Variants of a minibinder against a phage related protein

The target is a phage related protein from Hyphomicrobiales.

Target sequence: MSLSEQYRRDEELNARLTILKAVHEEHDHQLNDILIQKRLDYFGHRKSKDWVRTQLRAMADLGVFTLREIGTAMVAEITETGIDHVERRTIIEGIARPGAAR

Starting binder: SEEEEAREEAIRDIKEMLRDLTSFVKDVKRKGPDPADERFVMRMIRQLRKEIAQAKVDPEIVQEFQKTVRRFYQ

The predicted pose of the binder on its target:
């Protein structure tokens, strides 16, 4: 694996953690793909809506989200497993580990 | 300048989000009351209101936004 491939994978894993934290921070533990994209852009992850939707589906496959569609928007809700990852009670491969902020 | 470019990008984003919001409002009103749909639209309204307040957009954009919000609450 080349260094550039390692950096892309690391960026993907960190973006997934950013997504997970963003949804967790909402009062109802839900956030849609449009607003997730804007949150990622704010943190320097400039990604297309299609890229975001692909990540949300992959993260749902990992068990950290449930997904629901409203019109052309996709809404992610964090699961108990996803909360456990953010709070460092479990390790989900495919999402960057949270820092020592806890 | 970089400041003008950033403002122009913000205005483009606001216009795109306003088009999306208008479409979502039409769809939600057509389908009838659903609390999940209403929460989704209200969250979008809240975010767009914040962005409009931060960017000094043309009054026509503010008027279009207010019209869309009124339509949702009718």
């Amino acid at each position: 694996m080349s260094l550039s491939e390692q950096y892309r994978r690391d960026e993907e894993l960190n973006a997934r953690l950013t997504i997970l934290k963003a949804v967790h921070e909402e009062h109802d533990h839900q956030l849609n793909d449009i607003l997730i994209q804007k949150r990622l852009d704010y943190f320097g992850h400039r990604k297309s809506k299609d890229w975001v939707r692909t990540q949300l589906r992959a993260m749902a496959d990992l068990g950290v989200f449930t997904l629901r569609e409203i019109g052309t928007a996709m809404v992610a809700e964090i699961t108990e497993t996803g909360i456990d990852h953010v709070e460092r009670r479990t390790i989900i491969e495919g999402i960057a580990r949270p820092g020592a902020a806890r | 300048s970089e400041e003008e470019e950033a403002r122009e990008e913000a205005i483009r984003d606001i216009k795109e989000m306003l088009r999306d919001l208008t479409s979502f409002v039409k769809d939600v009103k057509r389908k009838g009351p659903d609390p999940a749909d209403e929460r989704f639209v209200m969250r979008m309204i809240r975010q767009l209101r914040k962005e409009i307040a931060q960017a000094k957009v043309d009054p026509e954009i503010v008027q279009e936004f207010q019209k869309t919000v009124r339509r949702f609450y009718q």

None of these binders has been made or assayed; all structures and binding effects are predictions.

1. Problem: Would the R43→N mutant outcompete the starting binder for the target? Solution: No, it is predicted to lose. Binder R43 forms a salt bridge with target D28, hydrogen-bonds to the backbone of target Q30 and rests against target L35. The mutant cannot be placed reliably, but a short, neutral asparagine probably lacks the reach and charge for this site.

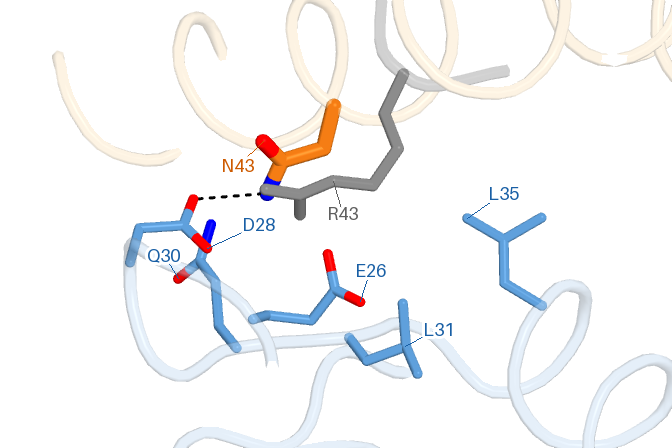
R43→N beside target E26, D28, Q30 and L35, with the old side chain gray, the new one orange and target residues blue. The close-ups each come from a single predicted structure, whose polar contacts are dashed; some don't hold up in repeat predictions, and the text doesn't count them.

2. Problem: What is the predicted effect of M44→Y on binding? Solution: Negative. M44, on the binder's second helix, lies against target I34 and L35. The tyrosine mutant yields no trustworthy model, so a poor fit for its rigid ring is only a guess.

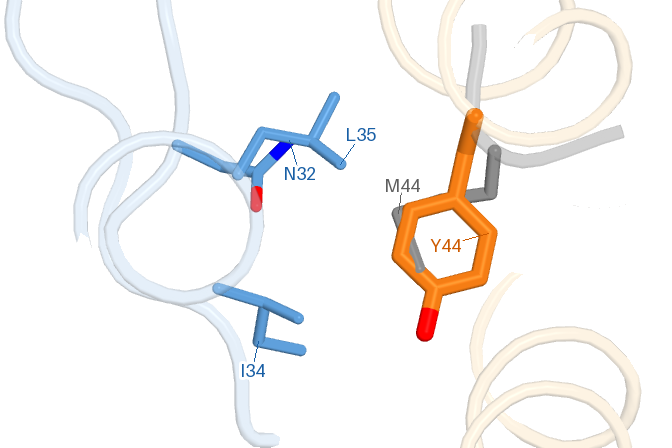
M44→Y beside target N32, I34 and L35.

3. Problem: Briefly, what does E9→D do to predicted binding? Solution: No real effect. E9, on the binder's first helix, pairs with target R46, while the shorter aspartate finds no lasting partner. That salt bridge seems to contribute little. The starting binder remains the current lead.

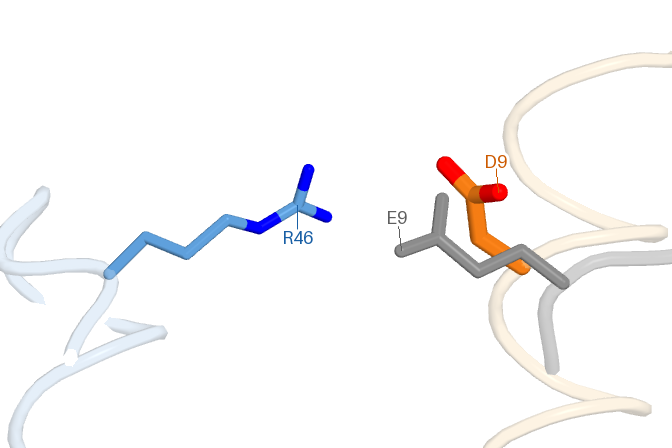
E9→D beside target R46.

4. Problem: If F24→M went into the binder, would the complex be more or less stable? Solution: Far more stable, by prediction. On the first helix, binder F24 touches target I34 and A73, whereas methionine touches I70 and A73. Binder D20 gains a hydrogen bond to target T72, though it also nears the like-charged target D33. Binder E16 meets target I34 as binder M44 leaves it. A flexible, nonpolar side chain may let the helix settle better here. This mutant becomes the current lead.

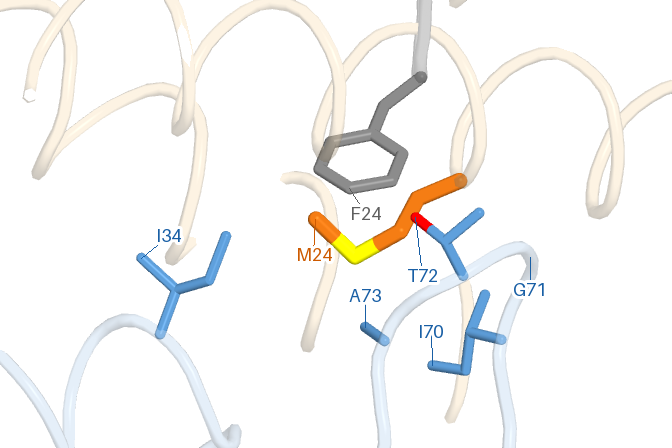
F24→M beside target I34, I70, T72 and A73.

5. Problem: Would the Q47→I mutant outcompete the current lead? Solution: No, it is expected to lose. Both side chains reach target L35 from the second helix, and nearby contacts are reshuffled without clearly explaining the loss. Isoleucine's branching close to the backbone may suit this helical position poorly.

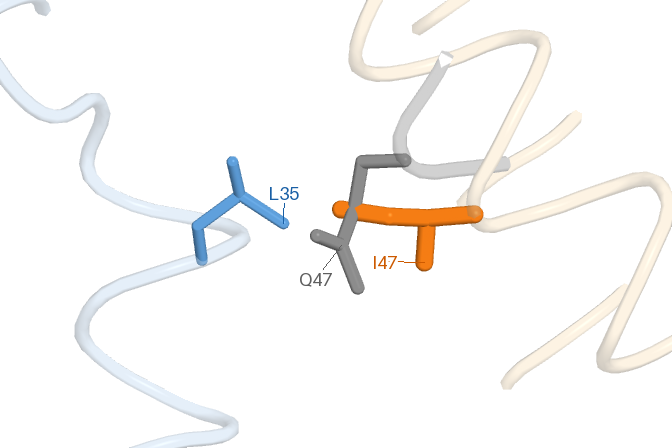
Q47→I beside target L35.

6. Problem: How does F40→K affect modelled binding? Solution: Neutral. F40, on the binder's second helix, nestles among target Q30, L31, N32, I70 and V75. Lysine instead forms a salt bridge with target D28 and a hydrogen bond to the target's Q30 backbone. The polar gains plausibly offset the lost packing, and the change is not kept.

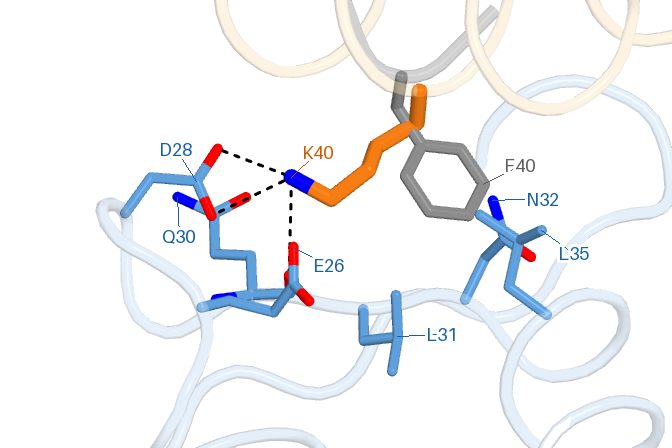
F40→K beside target D28, Q30, L31 and N32, with the old binder laid onto the new pose.

7. Problem: Briefly, what does R43→K do to computed binding? Solution: Improves it. Lysine keeps arginine's salt bridges with target E26 and D28 and its hydrogen bond to the target's Q30 backbone, but leans on D28 rather than E26. Binder D20 also gains contact with target A73. The site appears to want a positive charge on a long chain, and lysine's smaller tip may fit more neatly. The change joins M24 in the current lead.

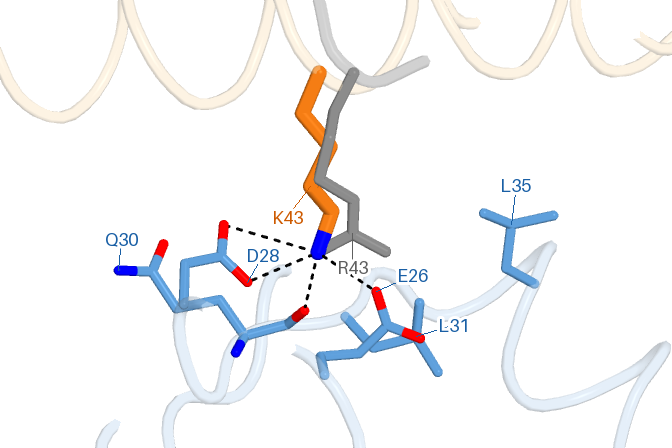
R43→K beside target E26, D28 and Q30.

8. Problem: With D20→N in the binder, would the complex be more or less stable? Solution: Less stable, in the model. Asparagine preserves this first-helix position's hydrogen bonds to target N32 and T72 and its contact with target I34, but loses target A73. It also removes a like-charge pairing with target D33, which ought to help, so the contacts do not fully explain the result.

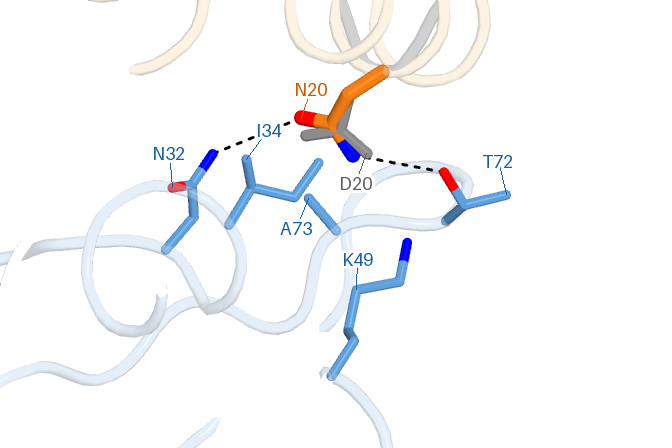
D20→N beside target N32, I34, K49, T72 and A73.

9. Problem: Would the K31→V mutant beat the current lead to the target? Solution: No, the prediction is that it loses. Binder K31 only grazes target E69, and valine makes no consistent contact. So slight a contact explains little; valine's weak preference for helices may unsettle the end of the first helix.

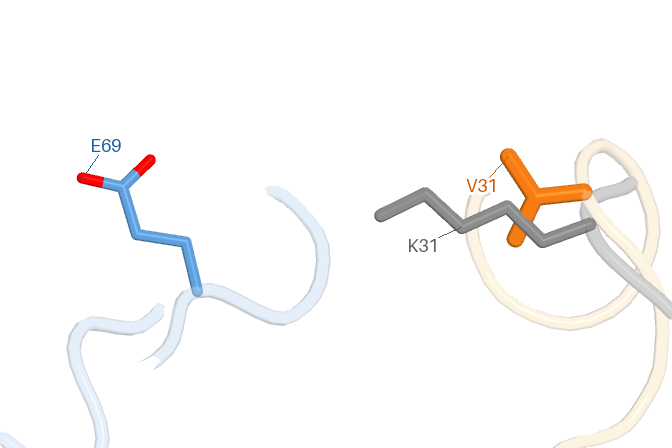
K31→V beside target E69.

10. Problem: What is the expected effect of M24→S on binding? Solution: Negative. Serine hydrogen-bonds to the backbone of target I70 but gives up methionine's nonpolar contact with target I70 and A73. It is probably too small to cover that surface. New salt bridges, from binder D20 to target K49 and binder R39 to target D28, do not make up the difference.

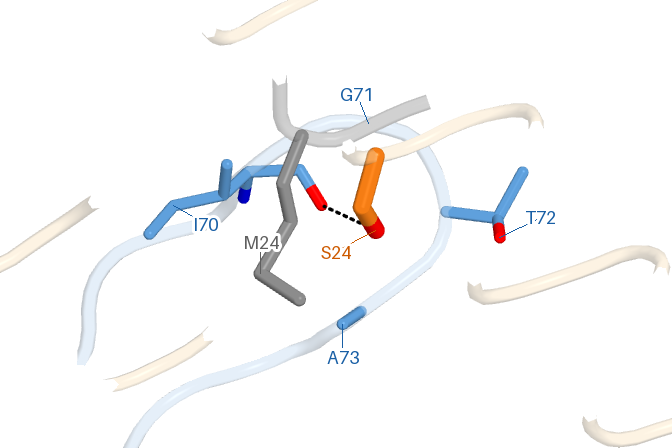
M24→S beside target I70, G71, T72 and A73.

11. Problem: Briefly, what does M24→D do to predicted binding? Solution: Impairs it. The binder shifts, and aspartate sits against target G71 and T72, hydrogen-bonding to the latter's backbone and side chain. As with serine, polar bonds seem a poor exchange for covering target I70 and A73. The current lead keeps M24.

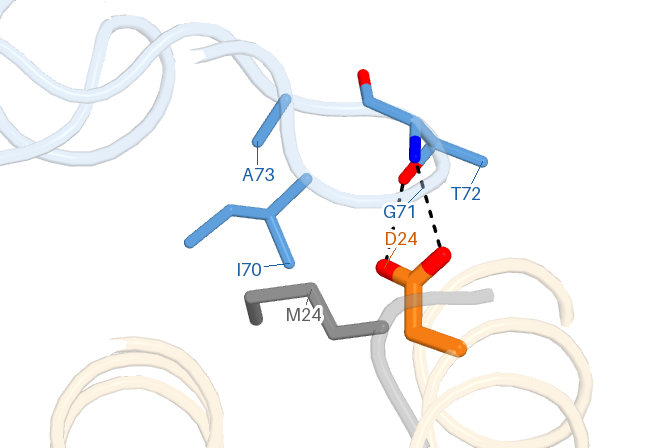
M24→D beside target I70, G71, T72 and A73.

12. Problem: If S23→R went into the binder, would the complex be more or less stable? Solution: Far less stable, as computed. S23, on the binder's first helix, tucks against target loop residue T72 and hydrogen-bonds to both its backbone and side chain. Arginine merely brushes T72, probably being too long for such a close approach.

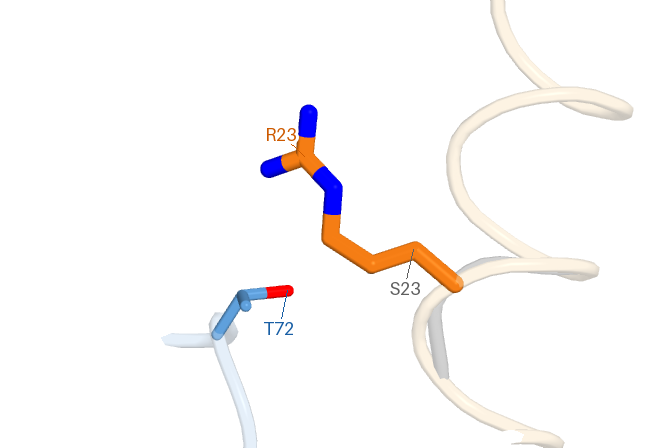
S23→R beside target T72, with the old binder laid onto the new pose.

13. Problem: Would the S23→T mutant outcompete the current lead? Solution: No, it is predicted to lose by a wide margin. Threonine retains a hydroxyl, yet it loses the hydrogen bonds to target T72 and rests on target G71 instead. Even an added methyl group seems enough to spoil the geometry, and binder S23 stays.

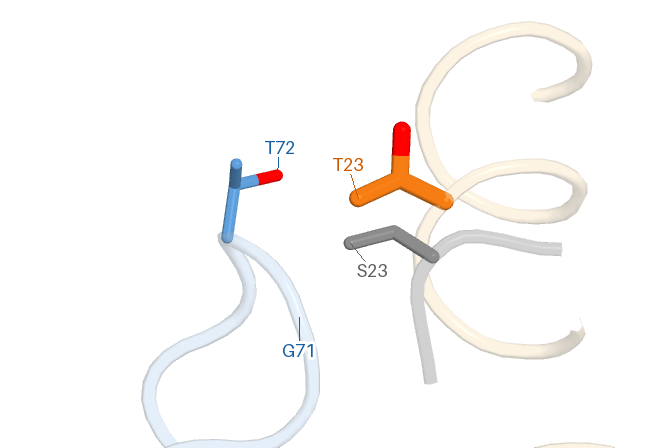
S23→T beside target G71 and T72.

14. Problem: How does E16→G affect modelled binding? Solution: Negative. Binder E16 lies against target I34. Glycine has no side chain to do so, and binder D20 also loses touch with target I34 and A73, although binder M17 picks up I34. Lost packing and a more flexible first helix could both contribute.

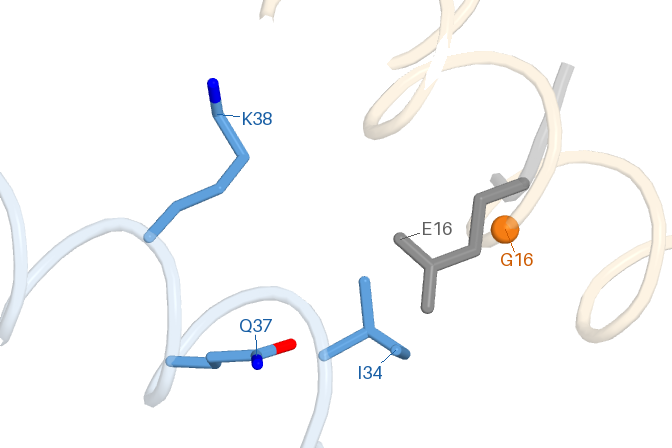
E16→G beside target I34, Q37 and K38.

15. Problem: Briefly, what does F40→Q do to computed binding? Solution: Improves it. Glutamine maintains contact with target L31, I70 and V75, while adding hydrogen bonds to the target's Q30 and N32 backbones and N32 side chain. Phenylalanine offers packing and lysine offers polar bonds; glutamine may do better by supplying both. It joins M24 and K43 in the current lead.

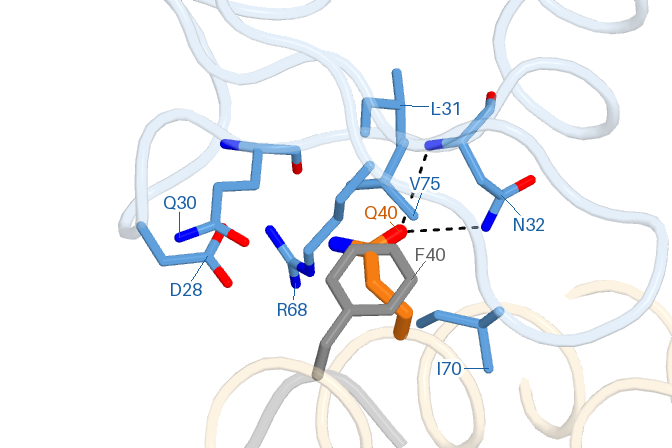
F40→Q beside target Q30, L31, N32, I70 and V75.

16. Problem: With Q47→W in the binder, would the complex be more or less stable? Solution: About equally stable, by prediction. Tryptophan still touches target L35 and extends to target K38, but binder E51 loses its salt bridge with that lysine. The two effects may cancel, and Q47 is retained.

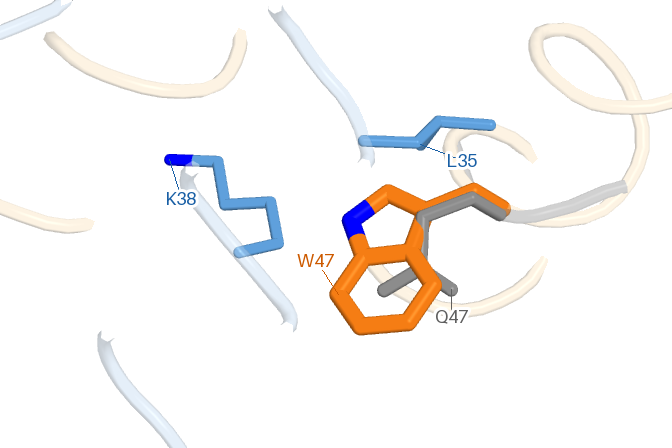
Q47→W beside target L35 and K38.

17. Problem: Would the D27→N mutant outcompete the current lead? Solution: Plausibly not; they are modelled as evenly matched. Both side chains lie against target I70 and G71 from the first helix, but only aspartate hydrogen-bonds to the G71 backbone. Neither that bond nor the charge seems essential, and the change is not kept.

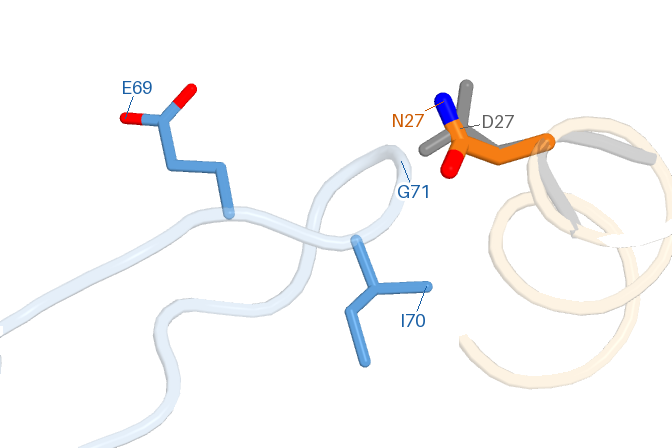
D27→N beside target E69, I70 and G71.

18. Problem: What is the predicted effect of A36→R on binding? Solution: Neutral. A36, on the binder's second helix, scarcely reaches target Q30 and R68. Arginine gains a salt bridge with target E77 but presses against the positive target R68, so attraction and repulsion may balance. The current lead stands.

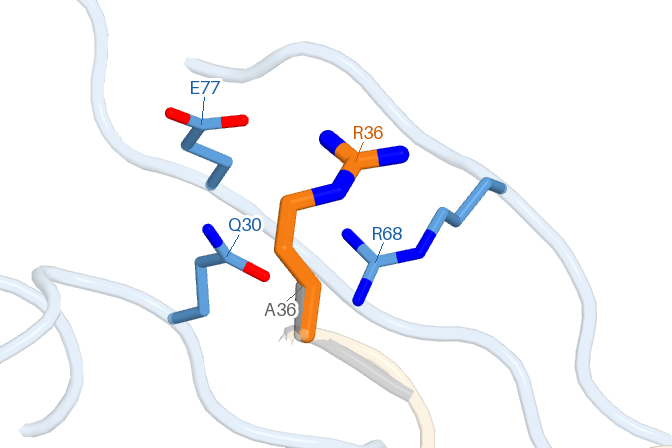
A36→R beside target Q30, R68 and E77.

The best design overall carries F24→M/F40→Q/R43→K and is predicted to bind far better than the starting binder.

Final sequence: SEEEEAREEAIRDIKEMLRDLTSMVKDVKRKGPDPADERQVMKMIRQLRKEIAQAKVDPEIVQEFQKTVRRFYQ

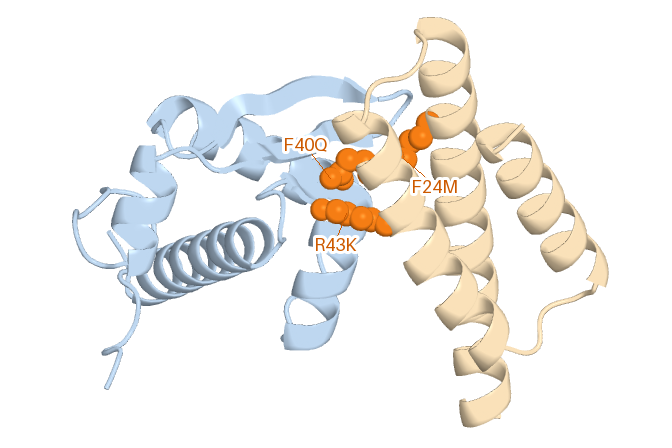
The whole final complex, with the target pale blue, the binder pale orange and side chains that differ from the start as orange spheres.

On the binder's first helix, the predictions favor a close fit to the target stretch from I70 to A73: a small serine at 23 to hydrogen-bond with target T72, and a flexible, nonpolar methionine at 24. Aspartate at 20, glutamate at 16 and lysine at 31 are worth keeping. On the second helix, they favor glutamine at 40, which combines packing with hydrogen bonds to the target's Q30 to N32 strand, and lysine at 43, facing the acidic target E26 and D28. Binder M44 covers target I34 and L35, with binder Q47 also resting on L35.

The predictions argue most strongly against enlarging binder position 23. They also disfavor phenylalanine or short polar residues at 24, asparagine at 20 or 43, tyrosine at 44, glycine at 16, valine at 31 and isoleucine at 47. Binder positions 9, 27 and 36 tolerate the changes tried, and a new salt bridge or hydrogen bond appears to offer little when it costs packing or brings like charges together.